User: The target is the UPF0102 protein ENN72_02145 from a Bacillota bacterium, possibly one domain of it: MSSNREIGAHAENKAAEYLKQKGYHILEQNFRTPLGEIDIIAKNKRDIVFCEVKYRKGVKAPSLEMINKDKQKKIIKAAYAYIKKNEHKWKKPYDFRFDALGLSDREVIHIEGAFYEC

The starting design is a 93-residue minibinder: SKAEYEIEVDGSPSEEVLEYMLIIGLYLRDLVLPDPPNFDPDDSSEYELIGEDQDGTEYTAGPSKSGNTVTFTIIASNDDFSDTMIFRFKLPQ

Backbone model:
């Protein structure tokens, strides 16, 4: 049986492939900074999307309560760092969105706008 | 934020380390600039360790305030180096 780290990496790769199939371009995976980390950063024409990936054995996709407020704050801080690091490279303005991807053994659930900056 | 800031750097940080120290300073300034601030720079009890980057470099930041001048001493360190940025700004009136 694979370690929890190996299982998590496998799930994140499946989530990235799911997003590619939906027309997103993957910008980063496992973006880690001193302010926090984001599992997947992707874009389409209008949005840069910061995605949290959750893998769950034998259960349905996660609800919004599975991303608690403390985790949301860490993702928002990491998004701040990503934006500051990369905004000079962008040719046009982007909107920003925070998504959740829930993976189980058989399905992927994508919640667009799972939370937002208050 | 629209507030001006000043930096002084000690050491020879790589471009990436310098960028992270600056981003940390900007982030912390945005917590302090509101009136009332979201974070009291006179009370360092809530604040010291920021986190690590992808290379394992540890970042800490300590606040101090003198009059209207807020200073963050930001330190990036690992087994190979220790770099410091003094990030200062004035609170608006």
């Amino acid at each position: 049986m694979s370690s929890n780290r190996e299982i998590g990496a496998h799930a994140e790769n499946k989530a990235a492939e799911y997003l590619k199939q939906k027309g997103y371009h993957i910008l980063e995976q496992n973006f880690r900074t001193p302010l926090g980390e984001i599992d997947i950063i992707a874009k389409n024409k209008r949005d840069i999307v910061f995605c949290e990936v959750k893998y769950r054995k034998g259960v349905k996709a996660p609800s919004l309560e599975m991303i608690n407020k403390d985790k949301q704050k860490k993702i928002i801080k990491a998004a701040y760092a990503y934006i500051k690091k990369n905004e000079h490279k962008w040719k046009k303005p982007y909107d920003f969105r925070f998504d959740a991807l829930g993976l189980s053994d058989r399905e992927v659930i994508h919640i667009e706008g799972a939370f937002y900056e208050c | 934020s629209k507030a001006e800031y000043e930096i002084e750097v000690d050491g020879s940080p790589s471009e990436e380390v310098l960028e992270y120290m600056l981003i940390i300073g900007l982030y912390l300034r945005d917590l302090v600039l509101p009136d009332p601030p979201n974070f009291d720079p006179d009370d360092s009890s809530e604040y010291e360790l920021i986190g690590e980057d992808q290379d394992g470099t540890e970042y800490t930041a300590g606040p101090s305030k003198s009059g209207n001048t807020v200073t963050f001493t930001i330190i990036a360190s690992n087994d190979d180096f220790s770099d410091t940025m003094i990030f200062r700004f004035k609170l608006p009136q």

Where do they meet?

Expert: The site combines a strand-and-loop stretch of the target, Asn30 to Leu35, with helical residues Lys74, Lys77, Tyr80, Ala81, Lys84 and Lys85. The binder approaches with its first helix, a loop and its second strand. All structures and binding outcomes here are computed predictions, not experimental measurements.

User: Binder Tyr20, in the first helix, rests against target Thr33 and Pro34. What does Y20S do?

Expert: The variant is expected to be a much weaker binder. No reliable pose emerges, probably because serine is too small to cover that surface.

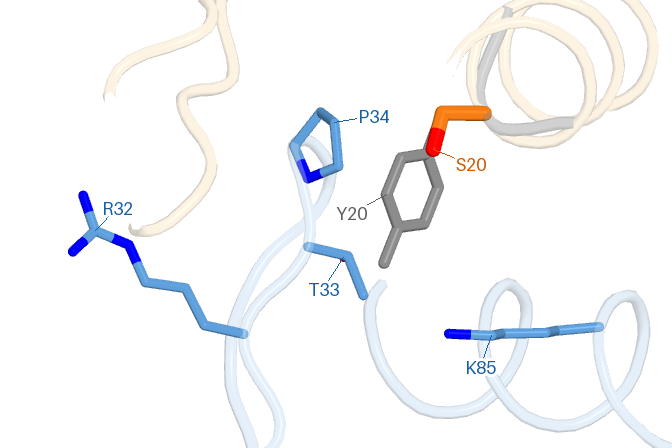
Y20S overlaid on the parent's pose, with the old side chain gray, the new one orange, and target Arg32, Thr33, Pro34 and Lys85 blue. Throughout, dashed lines are the polar contacts of just the one model drawn; some don't hold up in repeat predictions, and the text doesn't count them.

User: On the same helix, Ile23 nestles against target Tyr80, Ala81, Lys84 and Lys85, while loop residue Asp53 meets target Pro34. How about I23V with D53E?

Expert: The calculation strongly disfavors the pair and cannot place the binder with confidence. Shortening one side chain or lengthening the other could spoil the fit.

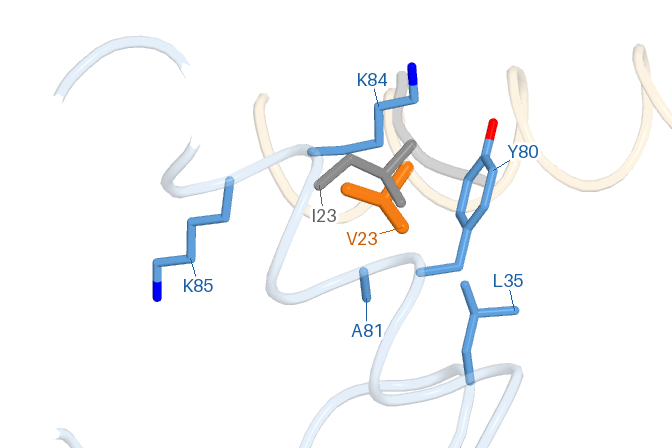
I23V overlaid on the parent's pose, near target Leu35, Tyr80, Ala81, Lys84 and Lys85.

User: Helix residue Tyr27 lies against target Leu35, Lys77 and Tyr80. And Y27H?

Expert: It underperforms badly in silico, leaving the pose uncertain. Histidine's smaller, more polar ring probably fills this space poorly.

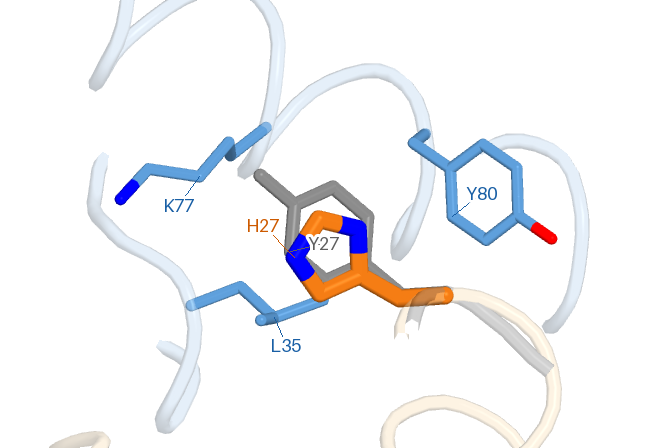
Y27H overlaid on the parent's pose, near target Leu35, Lys77 and Tyr80.

User: What about Y59L, in the second strand, where the tyrosine touches target Pro34?

Expert: A far weaker binder is expected, with no dependable pose. Aromatic faces stack well on proline, which leucine may be unable to imitate.

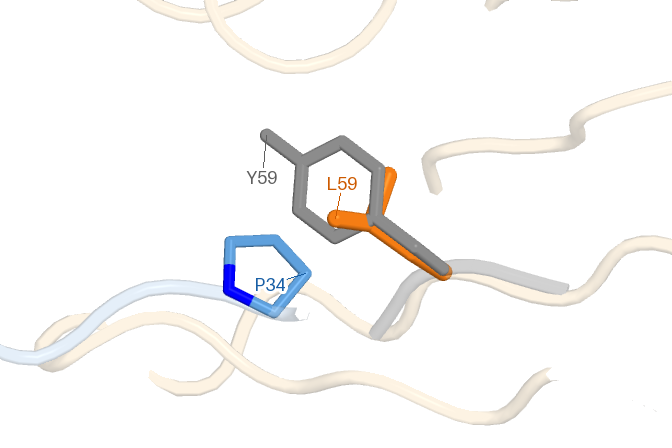
Y59L overlaid on the parent's pose, beside target Pro34.

User: Loop residue Leu49 has no consistent contact with the target. What happens with L49D?

Expert: The calculation favors it, and it becomes the parent sequence. Asp49 forms salt bridges with target Lys74 and Lys77, plus a backbone hydrogen bond with Lys77. Elsewhere, binder Glu19 pairs with target Lys85, and binder Gly51 bonds backbone to backbone with target Pro34. Complementing the lysines' positive charge likely helps seat the binder.

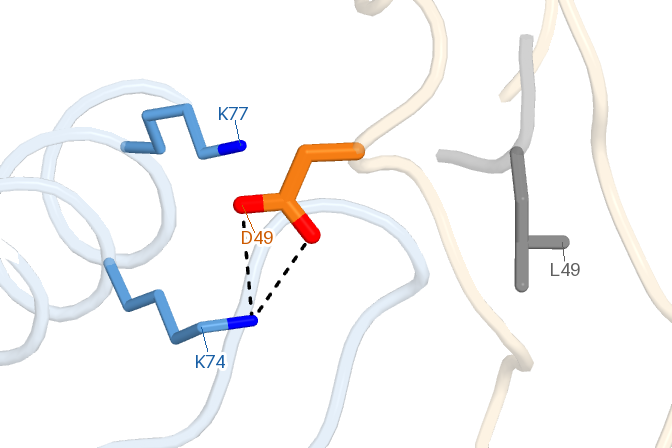
L49D, with the earlier binder overlaid on the new pose, near target Lys74 and Lys77.

User: Glu52, in that loop, only grazes target Thr33 and Pro34. How does E52L fare?

Expert: It is heavily disfavored by the calculation. Leucine makes the same faint contacts, while binder Asp49 loses its backbone hydrogen bond with Lys77. The loop may shift, though the contacts hardly explain so large a drop.

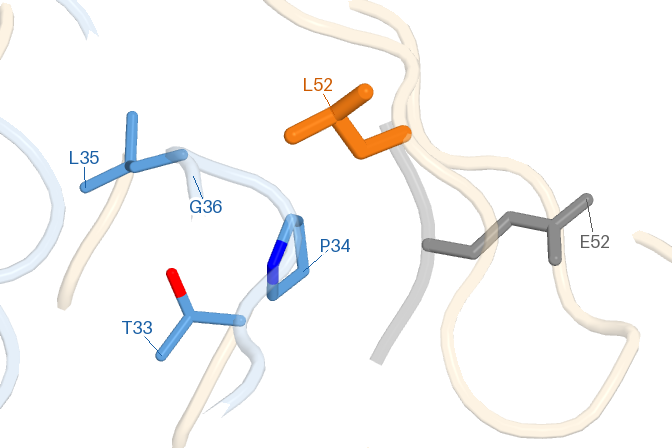
E52L beside target Thr33, Pro34, Leu35 and Gly36.

User: Also in the loop, Ile50 leans on target Pro34 and Gln54 brushes target Arg32. What of I50L with Q54R?

Expert: This variant outperforms the parent sequence in silico, and both edits carry forward. Leu50 only skims target Pro34 and Leu35, Arg54 still just brushes Arg32, and binder Ile24 stops packing against target Leu35. These contacts do not explain the gain, and neither edit can be credited alone.

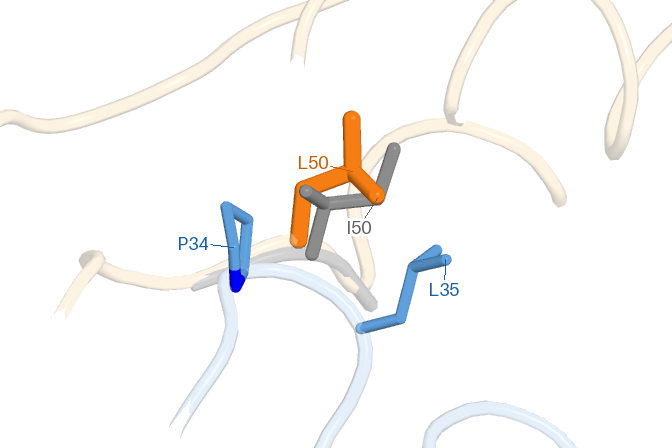
I50L beside target Pro34 and Leu35.

User: Asp53 still sits against target Pro34. What does D53N do?

Expert: The result is expected to be a much weaker binder, without a trustworthy pose. Asparagine is similar in size, so the aspartate's charge or its hydrogen bonding within the loop may matter.

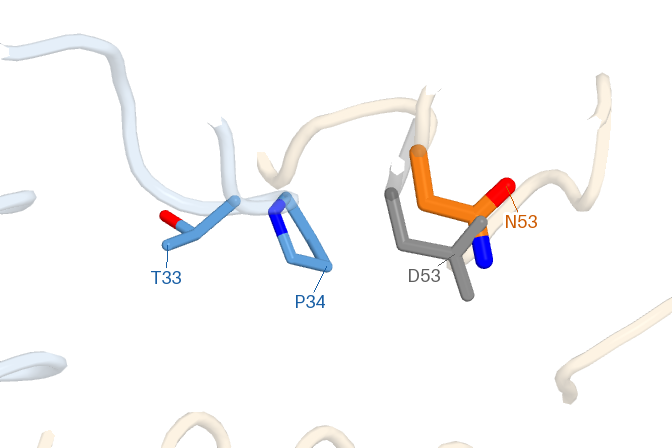
D53N overlaid on the parent's pose, near target Thr33 and Pro34.

User: Back to Tyr20, on target Thr33 and Pro34: what about Y20I?

Expert: In silico, it underperforms by a wide margin. Ile20 keeps Pro34 but loses Thr33. Binder Asp30 gains packing on target Tyr80, but Glu19 loses its salt bridge and Ile23 leaves target Tyr80 and Lys84. Hydrophobicity without a broad ring seems insufficient to hold the helix in place.

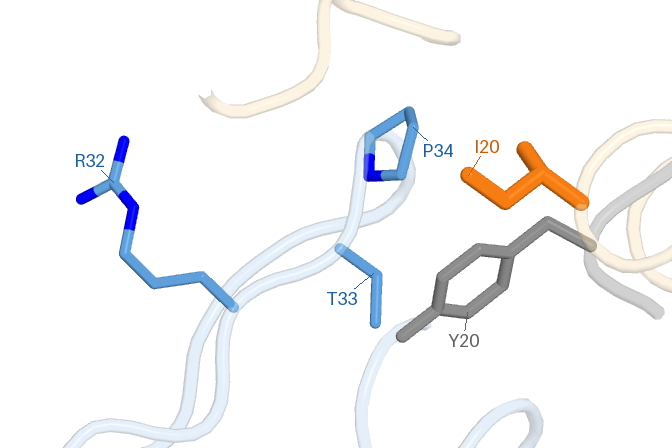
Y20I beside target Arg32, Thr33 and Pro34.

User: Tyr27 contacts target Leu35, Lys77 and Tyr80, with a backbone hydrogen bond to Tyr80. And Y27N?

Expert: The calculation strongly disfavors it and finds no convincing pose. Like histidine, asparagine probably offers too little nonpolar surface.

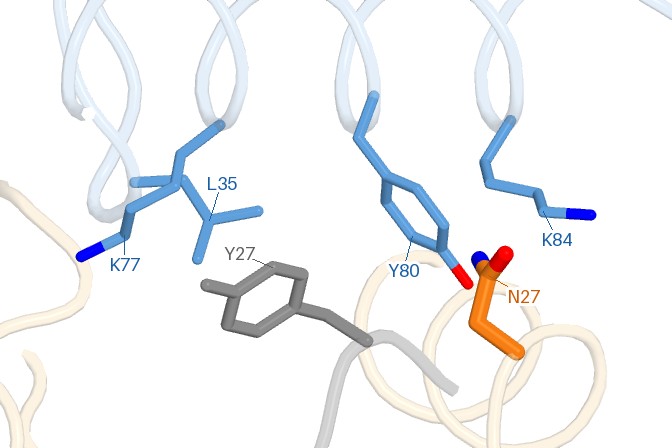
Y27N overlaid on the parent's pose, near target Leu35, Lys77, Tyr80 and Lys84.

User: Y20H with D30G changes the ring on target Thr33 and Pro34, and the helix aspartate that hydrogen-bonds to target Tyr80. What follows?

Expert: This variant is expected to be a far weaker binder, and its placement is unresolved. The smaller ring, the missing hydrogen bond or glycine's tendency to loosen helices could each contribute.

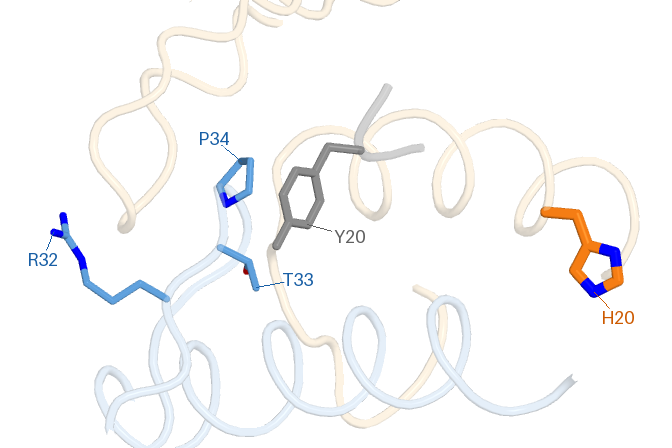
Y20H overlaid on the parent's pose, near target Arg32, Thr33 and Pro34.

User: And Y20W, at that same contact with Thr33 and Pro34?

Expert: It is expected to be a stronger binder and becomes the parent sequence. Trp20 keeps both contacts and also reaches target Phe31. Its larger ring system likely covers more of the patch.

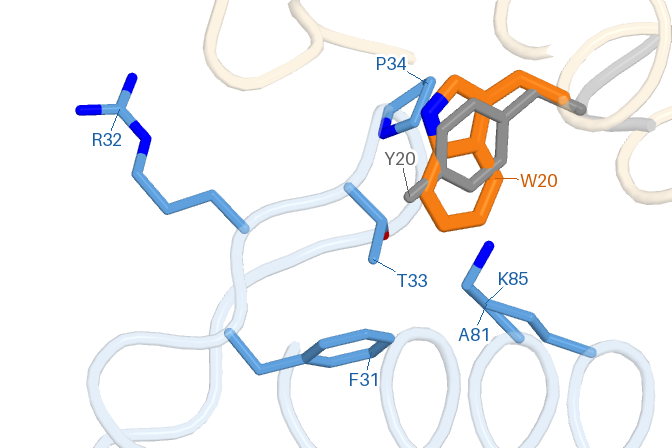
Y20W among target Phe31, Arg32, Thr33, Pro34, Ala81 and Lys85.

User: With Trp20 on target Phe31, Thr33 and Pro34, and Ile23 on target Tyr80, Ala81, Lys84 and Lys85, how do W20E and I23D fare together?

Expert: They underperform severely in silico, yielding no reliable pose. Despite the nearby lysines, burying carboxylates in place of nonpolar side chains is probably costly.

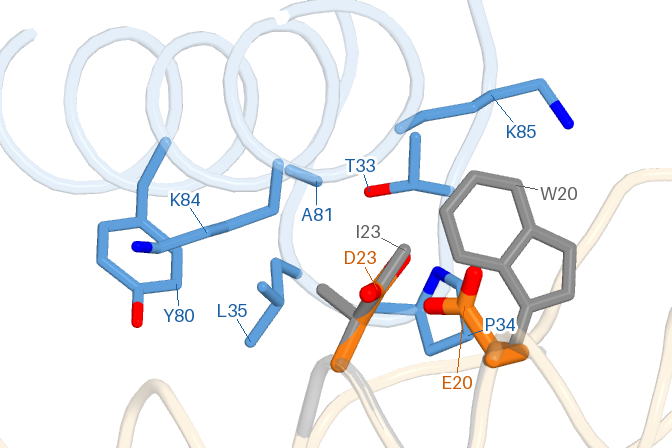
W20E and I23D overlaid on the parent's pose, near target Thr33, Pro34, Leu35, Tyr80, Ala81, Lys84 and Lys85.

User: Tyr27 spans target Leu35, Lys77 and Tyr80, and Asp30 hydrogen-bonds to Tyr80. What about Y27K with D30Y?

Expert: The pair is sharply disfavored by the calculation, and the pose is uncertain. Losing the ring at position 27 may again be responsible, and the edits also make the binder more positive near target lysines.

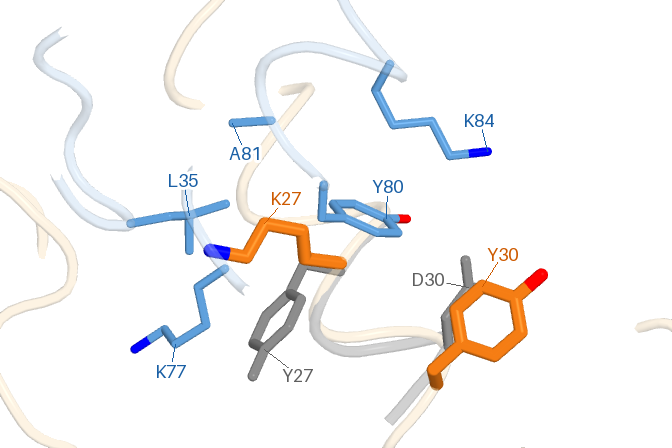
Y27K and D30Y overlaid on the parent's pose, near target Leu35, Lys77, Tyr80, Ala81 and Lys84.

User: What does W20D alone do, replacing the ring on target Phe31, Thr33 and Pro34?

Expert: A much weaker binder is expected, with no settled pose. Short, charged aspartate presumably cannot replace that broad packing surface.

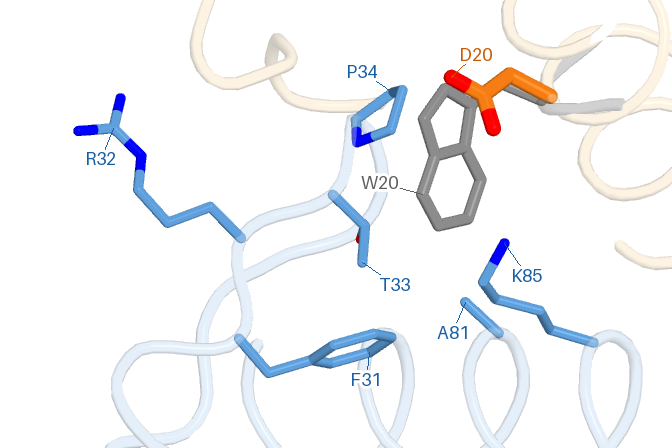
W20D overlaid on the parent's pose, near target Phe31, Arg32, Thr33, Pro34, Ala81 and Lys85.

User: In the first helix, Glu19 forms a salt bridge with target Lys85, and Leu26 has a backbone hydrogen bond with target Tyr80. How about E19D with L26H?

Expert: The variant underperforms in silico. His26 keeps the backbone bond, but Asp19 has no lasting target contact. Aspartate may be too short to reach Lys85, although histidine could share the blame.

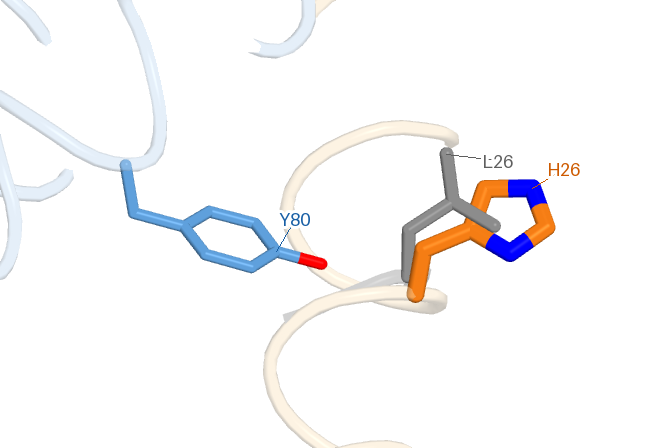
L26H beside target Tyr80.

User: Which design comes out best overall?

Expert: The one carrying Y20W, L49D, I50L and Q54R: SKAEYEIEVDGSPSEEVLEWMLIIGLYLRDLVLPDPPNFDPDDSSEYEDLGEDRDGTEYTAGPSKSGNTVTFTIIASNDDFSDTMIFRFKLPQ

It is expected to be a much stronger binder than the starting design, and its interface is confidently modelled. In this complex, binder Arg54 hydrogen-bonds to the backbone of target Asn30, while binder Lys2 lies near the like charge of target Lys84.

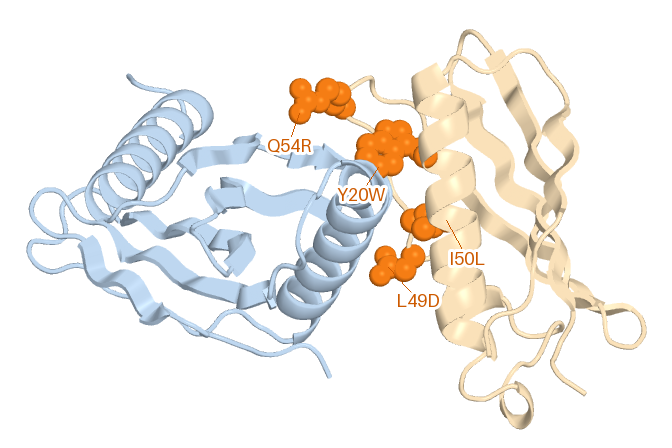
The final complex, with the target pale blue, the binder pale orange and side chains that differ from the start as orange spheres.

User: So what does this target want from a binder?

Expert: The predictions favor large aromatics around the target's Pro34 and Leu35: tryptophan at binder position 20 and tyrosines at 27 and 59. They also favor acids that reach the target's lysines, with Asp49 meeting Lys74 and Lys77, and probably Glu19 meeting Lys85. Ile23 and Asp30 look worth keeping against the target's helix, though they change only in paired edits. In the loop, the calculations prefer retaining Glu52 and Asp53 and taking Leu50 and Arg54 together. They argue against shrinking the aromatics, putting charges into the nonpolar contacts, or neutralizing those loop acids.